# Mutations in a minibinder against a DUF6318 domain-containing protein

The target was a DUF6318 domain-containing protein from Micrococcales.

Target sequence: MGAVVAVGSVVAGCTGGGDPGPSPTVEEPVVTSPSETPEPTPTETGPVKPERPAAMERDDAEGAAAAAEYFASLYGYTLTTLDSTEWEALAHDSCGFCSETLEQVNWLRESGGTHAGGELTLEIDDPVKYVRDAQTGIWPLDGVVKQSAFTVVDGTGDEIASEPAGSREVRVEVGRHDGQWVIVELAPIPEG

Starting binder, the initial reference: QKKKEIIVEFDGKKYLIDTYFEDIKVKSIVETKDSNGNPIYIAVAYWEDGLINRIYKLEIVKKV

Backbone model:
């Protein structure tokens, strides 16, 4: 009974033996970083109103593209907050996309419905390749618009739309009136 | 620019869409109410290319 010294052996083996090495490594990623305790995220933040980019002050293709991209960024803000002031400031009277968006805003106001999401992000690659139409003064800009997922709830609380994110090639026609950019139209590029 | 009348059929019923874009397509139509409690109809409409790329918008439509 007392001769069982096997005791020590065992234990030792368990620990040390196992390692030559670790291996690889030590793959310890300990990265430690420690460190910072995450701050609690605010639970509700109102939508951020888009600001006019400095590039819109340019009077060239880059200015026109910046105006088009800025206008697209107003879409989700406008429908979500019903603050249509900037949308109306940039919308030319002939713009069907602009007018139909305002019809949705008016319906939401009158019904008490809500729109969440549906932000548009327009990207116009290489703006300098576009040329203002000499007869109309309009810049015809082609790009891709991406739309985030959105929901619409009516004034009684019923969900009437729930749509996924999407994208589409569009043409945005941008004019300049009294030193201000105006959106003349946003529409899909025709197939054919 | 003038709106165009487009007639679509949904669930055996016809609806009139008055829109600036004659190539718009309709995914669904829902009856809801205006602020006075009167029925109105909202279409979920979209533009798509010949493949799968699309974006959506709402259209106020009339039942025919």
């Amino acid at each position: 009974m007392g001769a069982v010294v096997a005791v020590g052996s065992v234990v030792a083996g368990c620990t040390g033996g196992g390692d030559p090495g670790p291996s690889p490594t030590v793959e310890e990623p300990v990265v430690t970083s420690p460190s910072e305790t995450p701050e609690p995220t605010p639970t509700e933040t109102g939508p951020v109103k888009p600001e006019r980019p400095a590039a819109m002050e340019r009077d060239d293709a880059e200015g026109a593209a910046a105006a088009a991209e800025y206008f697209a960024s107003l879409y989700g803000y406008t429908l979500t907050t019903l603050d249509s002031t900037e949308w109306e400031a940039l919308a030319h009277d002939s713009c069907g996309f602009c007018s139909e968006t305002l019809e949705q805003v008016n319906w939401l106001r009158e019904s008490g419905g809500t729109h969440a999401g549906g932000e548009l992000t327009l990207e116009i690659d290489d703006p300098v390749k576009y040329v203002r139409d000499a007869q109309t003064g309009i810049w015809p800009l082609d790009g891709v618009v991406k739309q985030s997922a959105f929901t619409v709830v009516d004034g009684t609380g019923d969900e009437i739309a729930s749509e996924p994110a999407g994208s589409r090639e569009v043409r945005v026609e941008v004019g300049r009136h009294d030193g201000q950019w105006v959106i003349v139209e946003l529409a899909p590029i025709p197939e054919g | 620019q003038k709106k165009k009348e487009i007639i679509v059929e949904f669930d055996g019923k016809k609806y009139l869409i008055d829109t600036y874009f004659e190539d718009i397509k309709v995914k669904s139509i829902v009856e809801t109410k205006d602020s006075n409690g009167n029925p109105i109809y909202i279409a979920v409409a979209y533009w798509e290319d010949g493949l799968i790329n699309r974006i959506y918008k709402l259209e106020i439509v009339k039942k025919v």

All structures and changes in binding described here were computed by a model, not measured.

## I52D

The predicted effect of I52D was positive, and this variant became the reference. Neither isoleucine nor aspartate at this binder loop position touched the target consistently, so the contacts did not explain the gain.

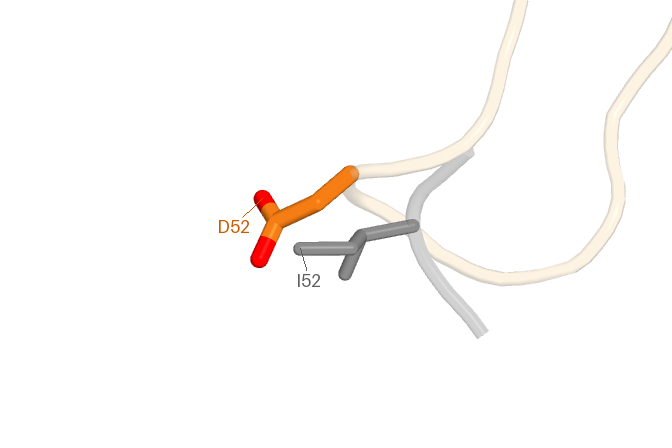
I52D, with the old side chain in gray and the new in orange; target residues, blue in other close-ups, are too distant to be drawn. The close-ups each come from a single predicted structure, whose polar contacts are dashed; some don't hold up in repeat predictions, and the text doesn't count them.

## F21I, D23S, N53G and I55R

Together, F21I, D23S, N53G and I55R were predicted to be highly damaging, and the variant could not be placed reliably on the target. In the reference, binder Phe21 lay against target Phe97 and its surroundings, and binder Ile55, on strand 5, against target Val145 and Arg168. The other mutated positions made little contact. An arginine beside target Arg168 may have been repelled, although its effect was not isolated.

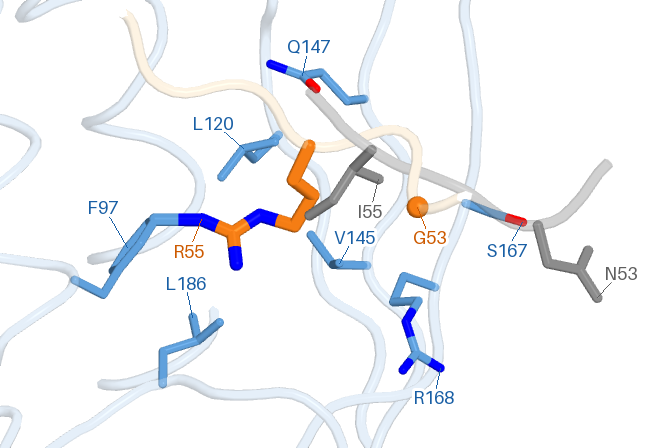
I55R and N53G, with target Val145, Gln147, Ser167 and Arg168.

## Y20M, I40F, N53L and E59D

Combining Y20M, I40F, N53L and E59D had a negative predicted effect. Binder loop residue Met20 kept the backbone hydrogen bond to target Glu100 but lost the tyrosine's packing against it, a possible cause. Little else moved: binder Phe40 still met target Trp107, and binder Asp59 still placed a negative charge near target Glu100.

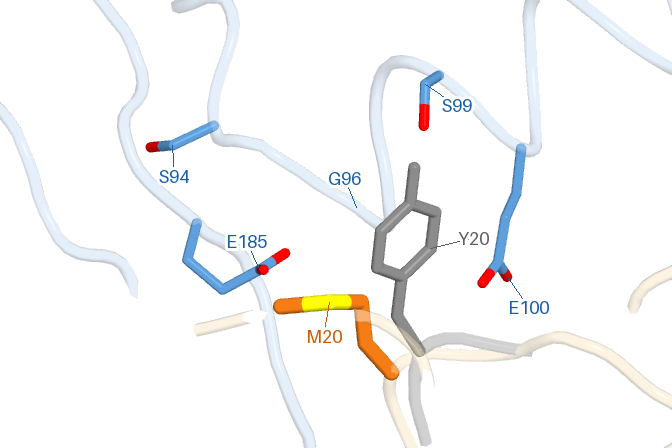
Y20M, with target Gly96, Ser99 and Glu100.

## T19S, E48K, D49G and R54L

The variant carrying T19S, E48K, D49G and R54L was predicted to be damaging. Binder Ser19 lost the threonine's hydrogen bond to target Glu100. In the binder loop before strand 5, Gly49 only grazed target Arg168, and Leu54 lacked the earlier backbone pairing with target Ser167. Any of these losses could have contributed.

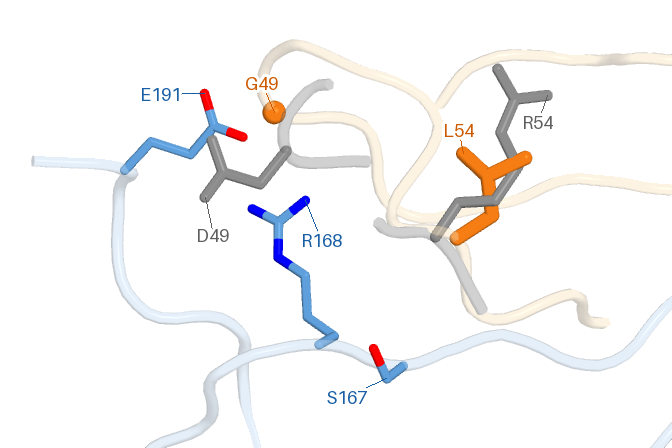
R54L and D49G, with target Ser167, Arg168 and Glu191.

## K33F, W47Y, K57G and L58F

For K33F, W47Y, K57G and L58F, the predicted effect was strongly negative. Binder Trp47, on strand 4, had covered target Phe97 and Leu186 through Pro188, whereas tyrosine reached only Pro188. Binder Gly57 gave up a salt bridge to target Glu100. The bulkier binder Phe58 added contact with target Trp107, but the whole binder shifted and its Phe21 lost part of its packing.

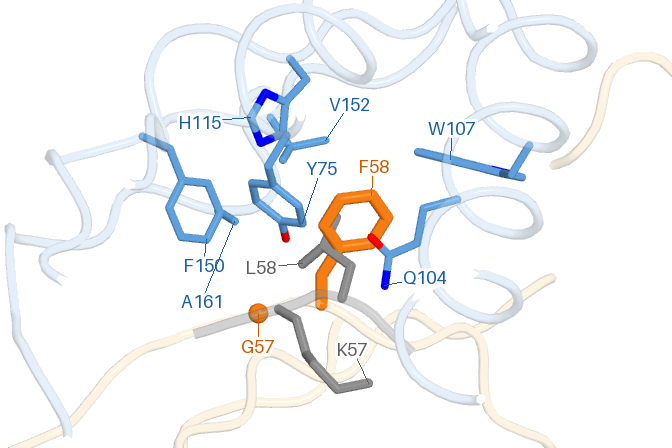
L58F and K57G, with target Gln104, Trp107, Phe150 and Val152.

## T32L, K33M, W47I and L58Y

T32L, K33M, W47I and L58Y were jointly predicted to be severely damaging. No dependable binding geometry emerged, leaving the new contacts unknown. Leucine could not supply the hydroxyl of binder Thr32, a residue that had hydrogen-bonded to target Asp154, and isoleucine probably could not replace the broad ring of binder Trp47.

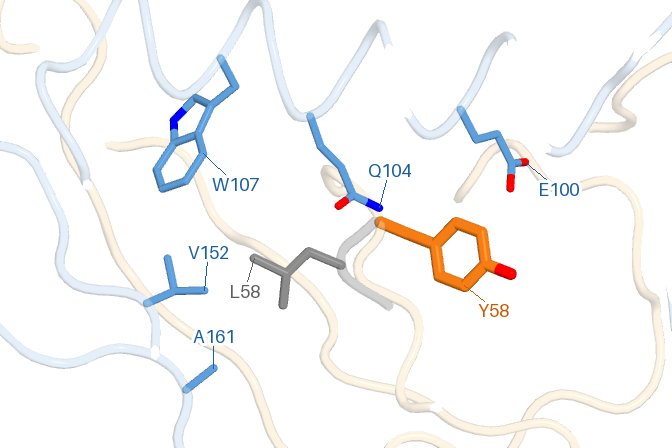
L58Y, overlaid on the reference pose, with target Gln104, Trp107 and Val152.

## R54K

R54K was predicted to be tolerated, with essentially no change, and was not carried forward. This binder loop position kept its backbone hydrogen bond to target Ser167, an interaction that either side chain evidently allowed. Elsewhere, binder Lys57 lost its salt bridge to target Glu100, and binder Asp49 was no longer near the like charge of target Glu169.

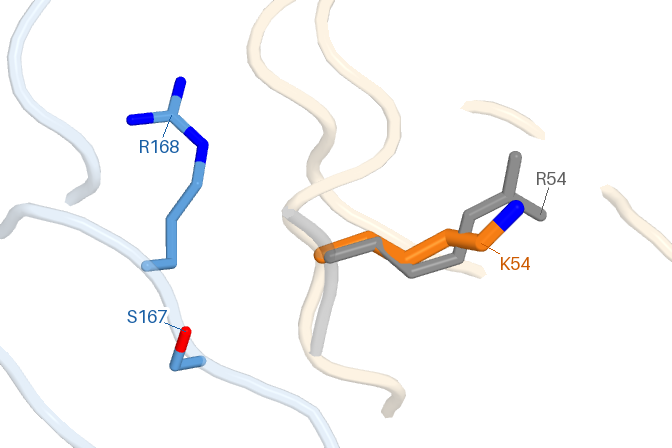
R54K, with the old binder overlaid on the new pose, beside target Ser167 and Arg168.

## F21M, T32H, W47F and E59K

The predicted effect of F21M, T32H, W47F and E59K was negative. On strand 5, binder Lys59 replaced a repulsive charge with salt bridges to target Glu100 and Glu103, while binder His32 kept the hydrogen bond to target Asp154. However, binder Met21 covered less of the target than phenylalanine had, and binder Phe47 exchanged target Leu186 for Arg168. Binder Val30 and Ile42 also parted from target Ile160 and Trp107, respectively. Lost packing may have outweighed the new charge pairs.

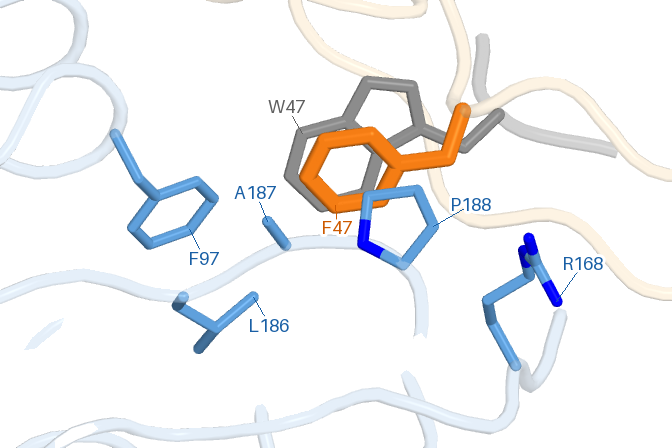
W47F, with target Phe97, Arg168, Leu186 and Pro188.

## F21Y, L51K, N53D and K57F

F21Y, L51K, N53D and K57F were predicted to be advantageous, and all entered the reference. Binder loop residue Lys51 formed a salt bridge to target Glu169, where leucine had made no lasting contact, and binder Asp49 no longer sat near that glutamate. Binder Tyr21 retained contact with target Phe97 and Glu100, while binder Phe57 surrendered the salt bridge to Glu100. Better charge matching in the loop was a plausible, unproven explanation.

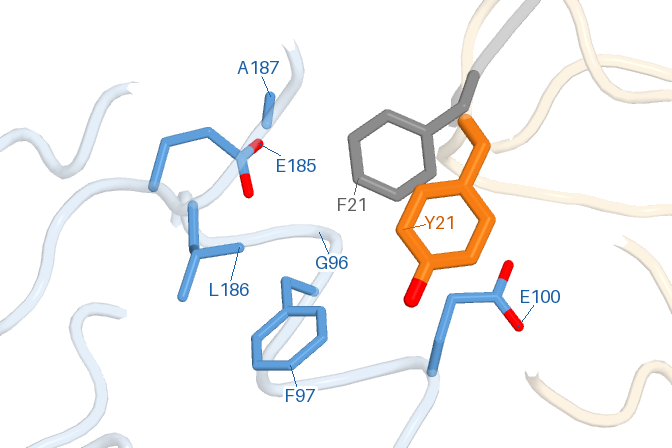
F21Y, with target Gly96, Phe97, Glu100 and Glu185.

## Q1Y, D49H, Y56N and I60H

Against the updated reference, Q1Y, D49H, Y56N and I60H had a strongly negative predicted effect. On strand 5, binder Asn56 kept the backbone hydrogen bond to target Gln147 but no longer reached target Pro164, as the aromatic ring had. Binder His49 lost a salt bridge to target Arg168, and binder Thr19 and Tyr20 lost their hydrogen bonds to target Glu100. New hydrogen bonds from the histidines apparently did not compensate.

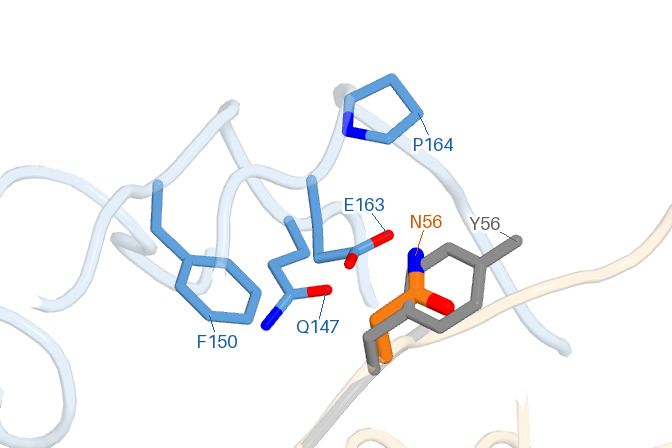
Y56N, with target Gln147, Phe150, Glu163 and Pro164.

## Y20R, V44L, D49E and L58M

Introducing Y20R, V44L, D49E and L58M was predicted to be highly damaging. Binder Tyr20 had rested on the target helix at Gly96, Ser99 and Glu100, whereas arginine paired with target Glu185 instead. Binder Met58 lost the backbone hydrogen bond to target Gln104, and binder Lys3 and Thr19 lost their polar links to the same helix. The pattern suggested a loosened hold along that helix.

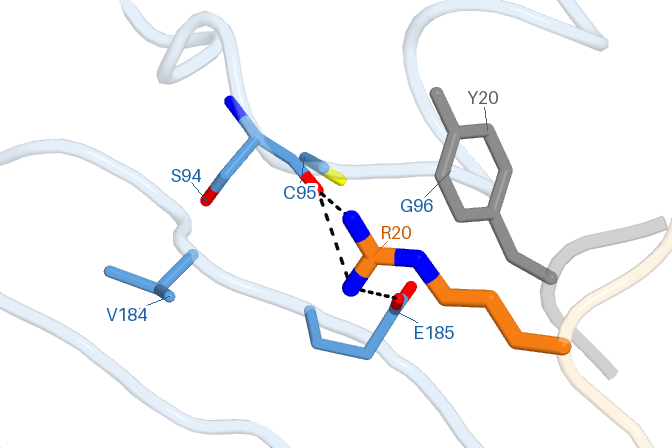
Y20R, with the old binder overlaid on the new pose, beside target Ser94, Gly96 and Glu185.

## K3Y, K27S, D49Y and L58F

A large negative effect was predicted for K3Y, K27S, D49Y and L58F. Neutral side chains at binder positions 3, 27 and 49 removed salt bridges to target Glu103, Glu163 and Arg168, respectively, and binder Lys51 separated from target Glu169. Binder Phe58 gained contact with target Trp107, Leu108 and His115, which seemingly could not offset the lost charge pairing.

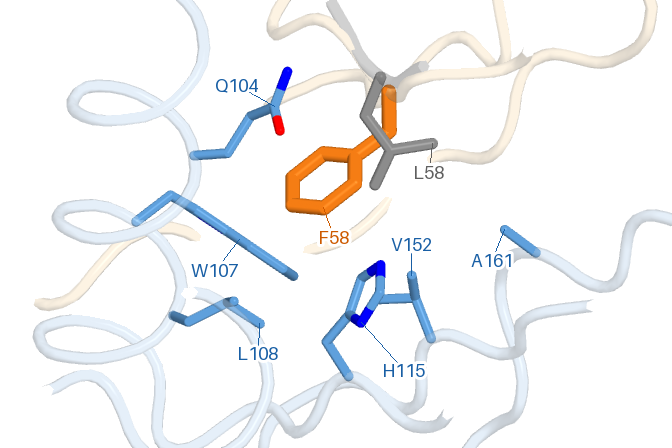
L58F, with target Gln104, Trp107, Leu108, His115 and Val152.

## Y20F, V44K, I55N and E59K

The set Y20F, V44K, I55N and E59K was predicted to be severely damaging. Binder Asn55 hydrogen-bonded to target Gln147 but abandoned the isoleucine's packing against target Val145, Gln147, Ser167 and Arg168. Binder Phe20 touched only target Gly96. Although binder Lys44 and Lys59 paired with target Glu163 and Glu100, respectively, salt bridges again appeared a poor exchange for packing.

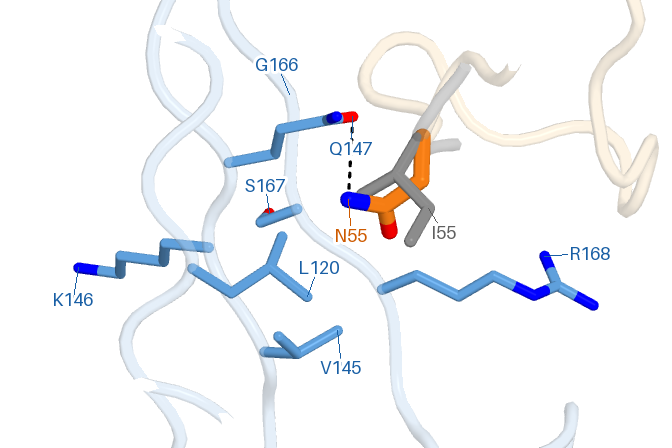
I55N, with target Val145, Gln147, Ser167 and Arg168.

## K27L, V44A, F57Y and E59R

With K27L, V44A, F57Y and E59R, the predicted effect was strongly negative. Binder Lys27 and Val44, on strands 3 and 4, had both pressed against target Glu163, the lysine adding a salt bridge. The uncharged leucine and shorter alanine scarcely reached it. Binder Arg59 paired with target Glu100, but binder Thr19 and Tyr21 lost their contacts with that residue.

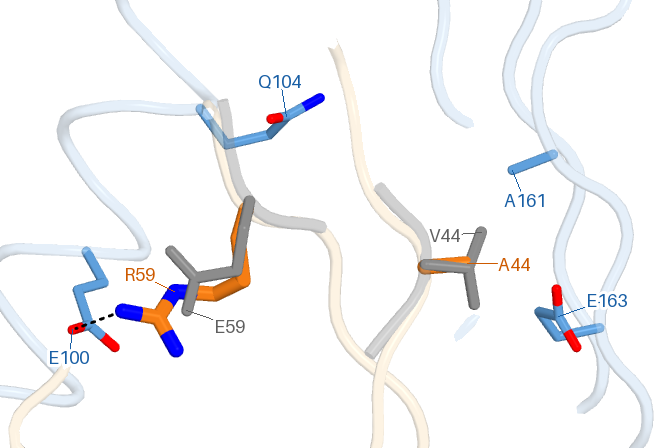
E59R and V44A, with target Glu100, Gln104 and Glu163.

## Y20F, K27R, V44I and E59G

Y20F, K27R, V44I and E59G were predicted to be highly damaging as a group. The contacts explained this poorly, since binder Phe20, Arg27 and Ile44 preserved most interactions. Binder Phe20 lost target Ser99, and binder Lys51 lost its salt bridge to target Glu169. A flexible glycine may also have destabilized the binder's strand 5.

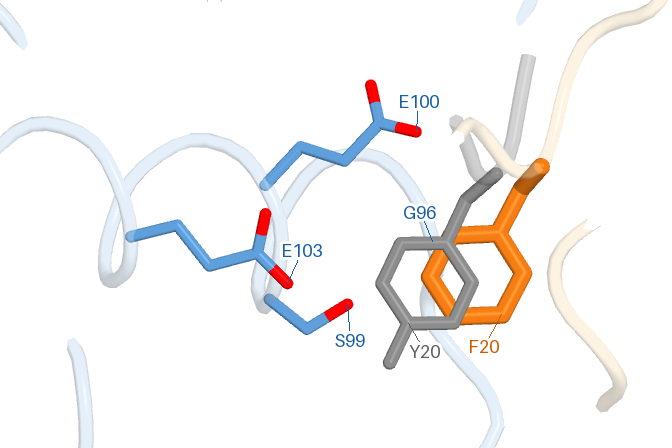
Y20F, with target Gly96, Ser99, Glu100 and Glu103.

## D18S, E48G, E59L and I60R

The predicted effect of D18S, E48G, E59L and I60R was positive, and the variant became the reference. On strand 5, binder Arg60 lay against target Trp107, as isoleucine had, and added a salt bridge to target Glu110. Binder Ser18 and Leu59 removed negative charges near target Glu100, while binder Gly48 only brushed target Arg168. Binder Ser35 and Asp52 gained backbone hydrogen bonds to target Glu110 and Ser167, respectively, although binder Asp49 lost its salt bridge. A better charge match with the acidic helix may have contributed.

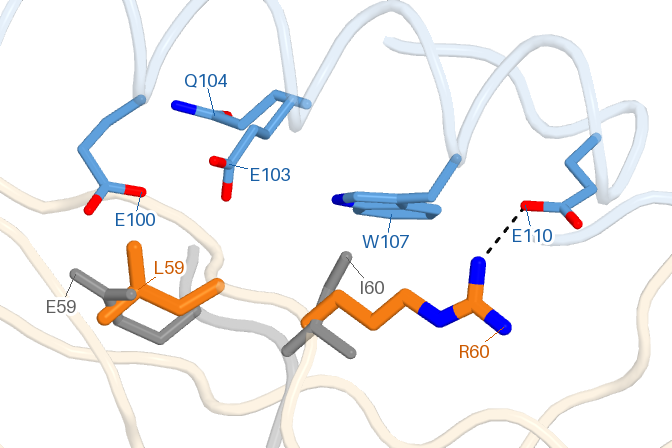
I60R and E59L, with target Glu100, Glu103, Trp107 and Glu110.

## The final design

The best design carried D18S, F21Y, E48G, L51K, I52D, N53D, K57F, E59L and I60R. Their combined predicted effect relative to the start was strongly positive, and the interface was modelled with confidence.

Final sequence: QKKKEIIVEFDGKKYLISTYYEDIKVKSIVETKDSNGNPIYIAVAYWGDGKDDRIYFLLRVKKV

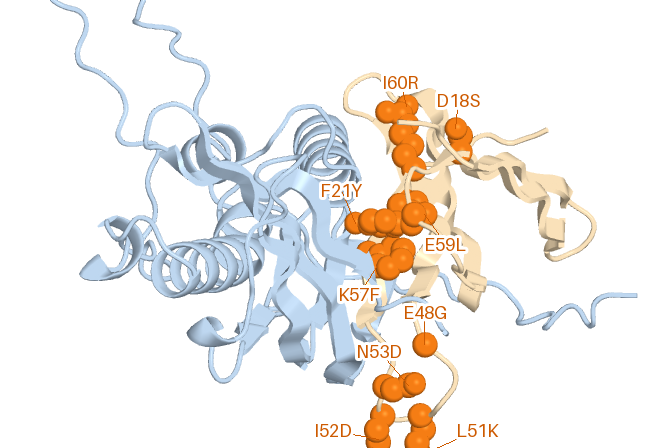
The final complex, with the target in pale blue, the binder in pale orange and side chains that differ from the start as orange spheres.

## What the predictions favored

The predictions favored a well-packed binder strand 5: nonpolar Ile55 against target Val145, aromatic Tyr56 against target Phe150 and Pro164, and aliphatic Leu58 against target Trp107 and Val152. Binder Val30 and Ile42 covered target Ile160, and the large ring of binder Trp47 met target Leu186 and Pro188. Aromatic residues at binder positions 20 and 21 lay along the target helix around Phe97 and Glu100.

Around this packing, the favored design matched the target's polar groups. Binder Lys3, Lys27 and Arg60 paired with target Glu103, Glu163 and Glu110, respectively, and binder Asp53 with target Arg168. Binder Thr19 and Thr32 hydrogen-bonded to target Glu100 and Asp154. Binder position 59 held a neutral leucine, and no variant with a positive charge there improved on its reference.

The predictions disfavored variants with polar residues at binder position 55, smaller residues at 47 or 56, or any tested replacement of binder Tyr20, Lys27, Val44, Asp49 or Leu58. Because those mutations came in groups, the individual preferences remained inferences. Overall, the predictions favored improving charge complementarity while preserving the main aromatic and aliphatic contacts.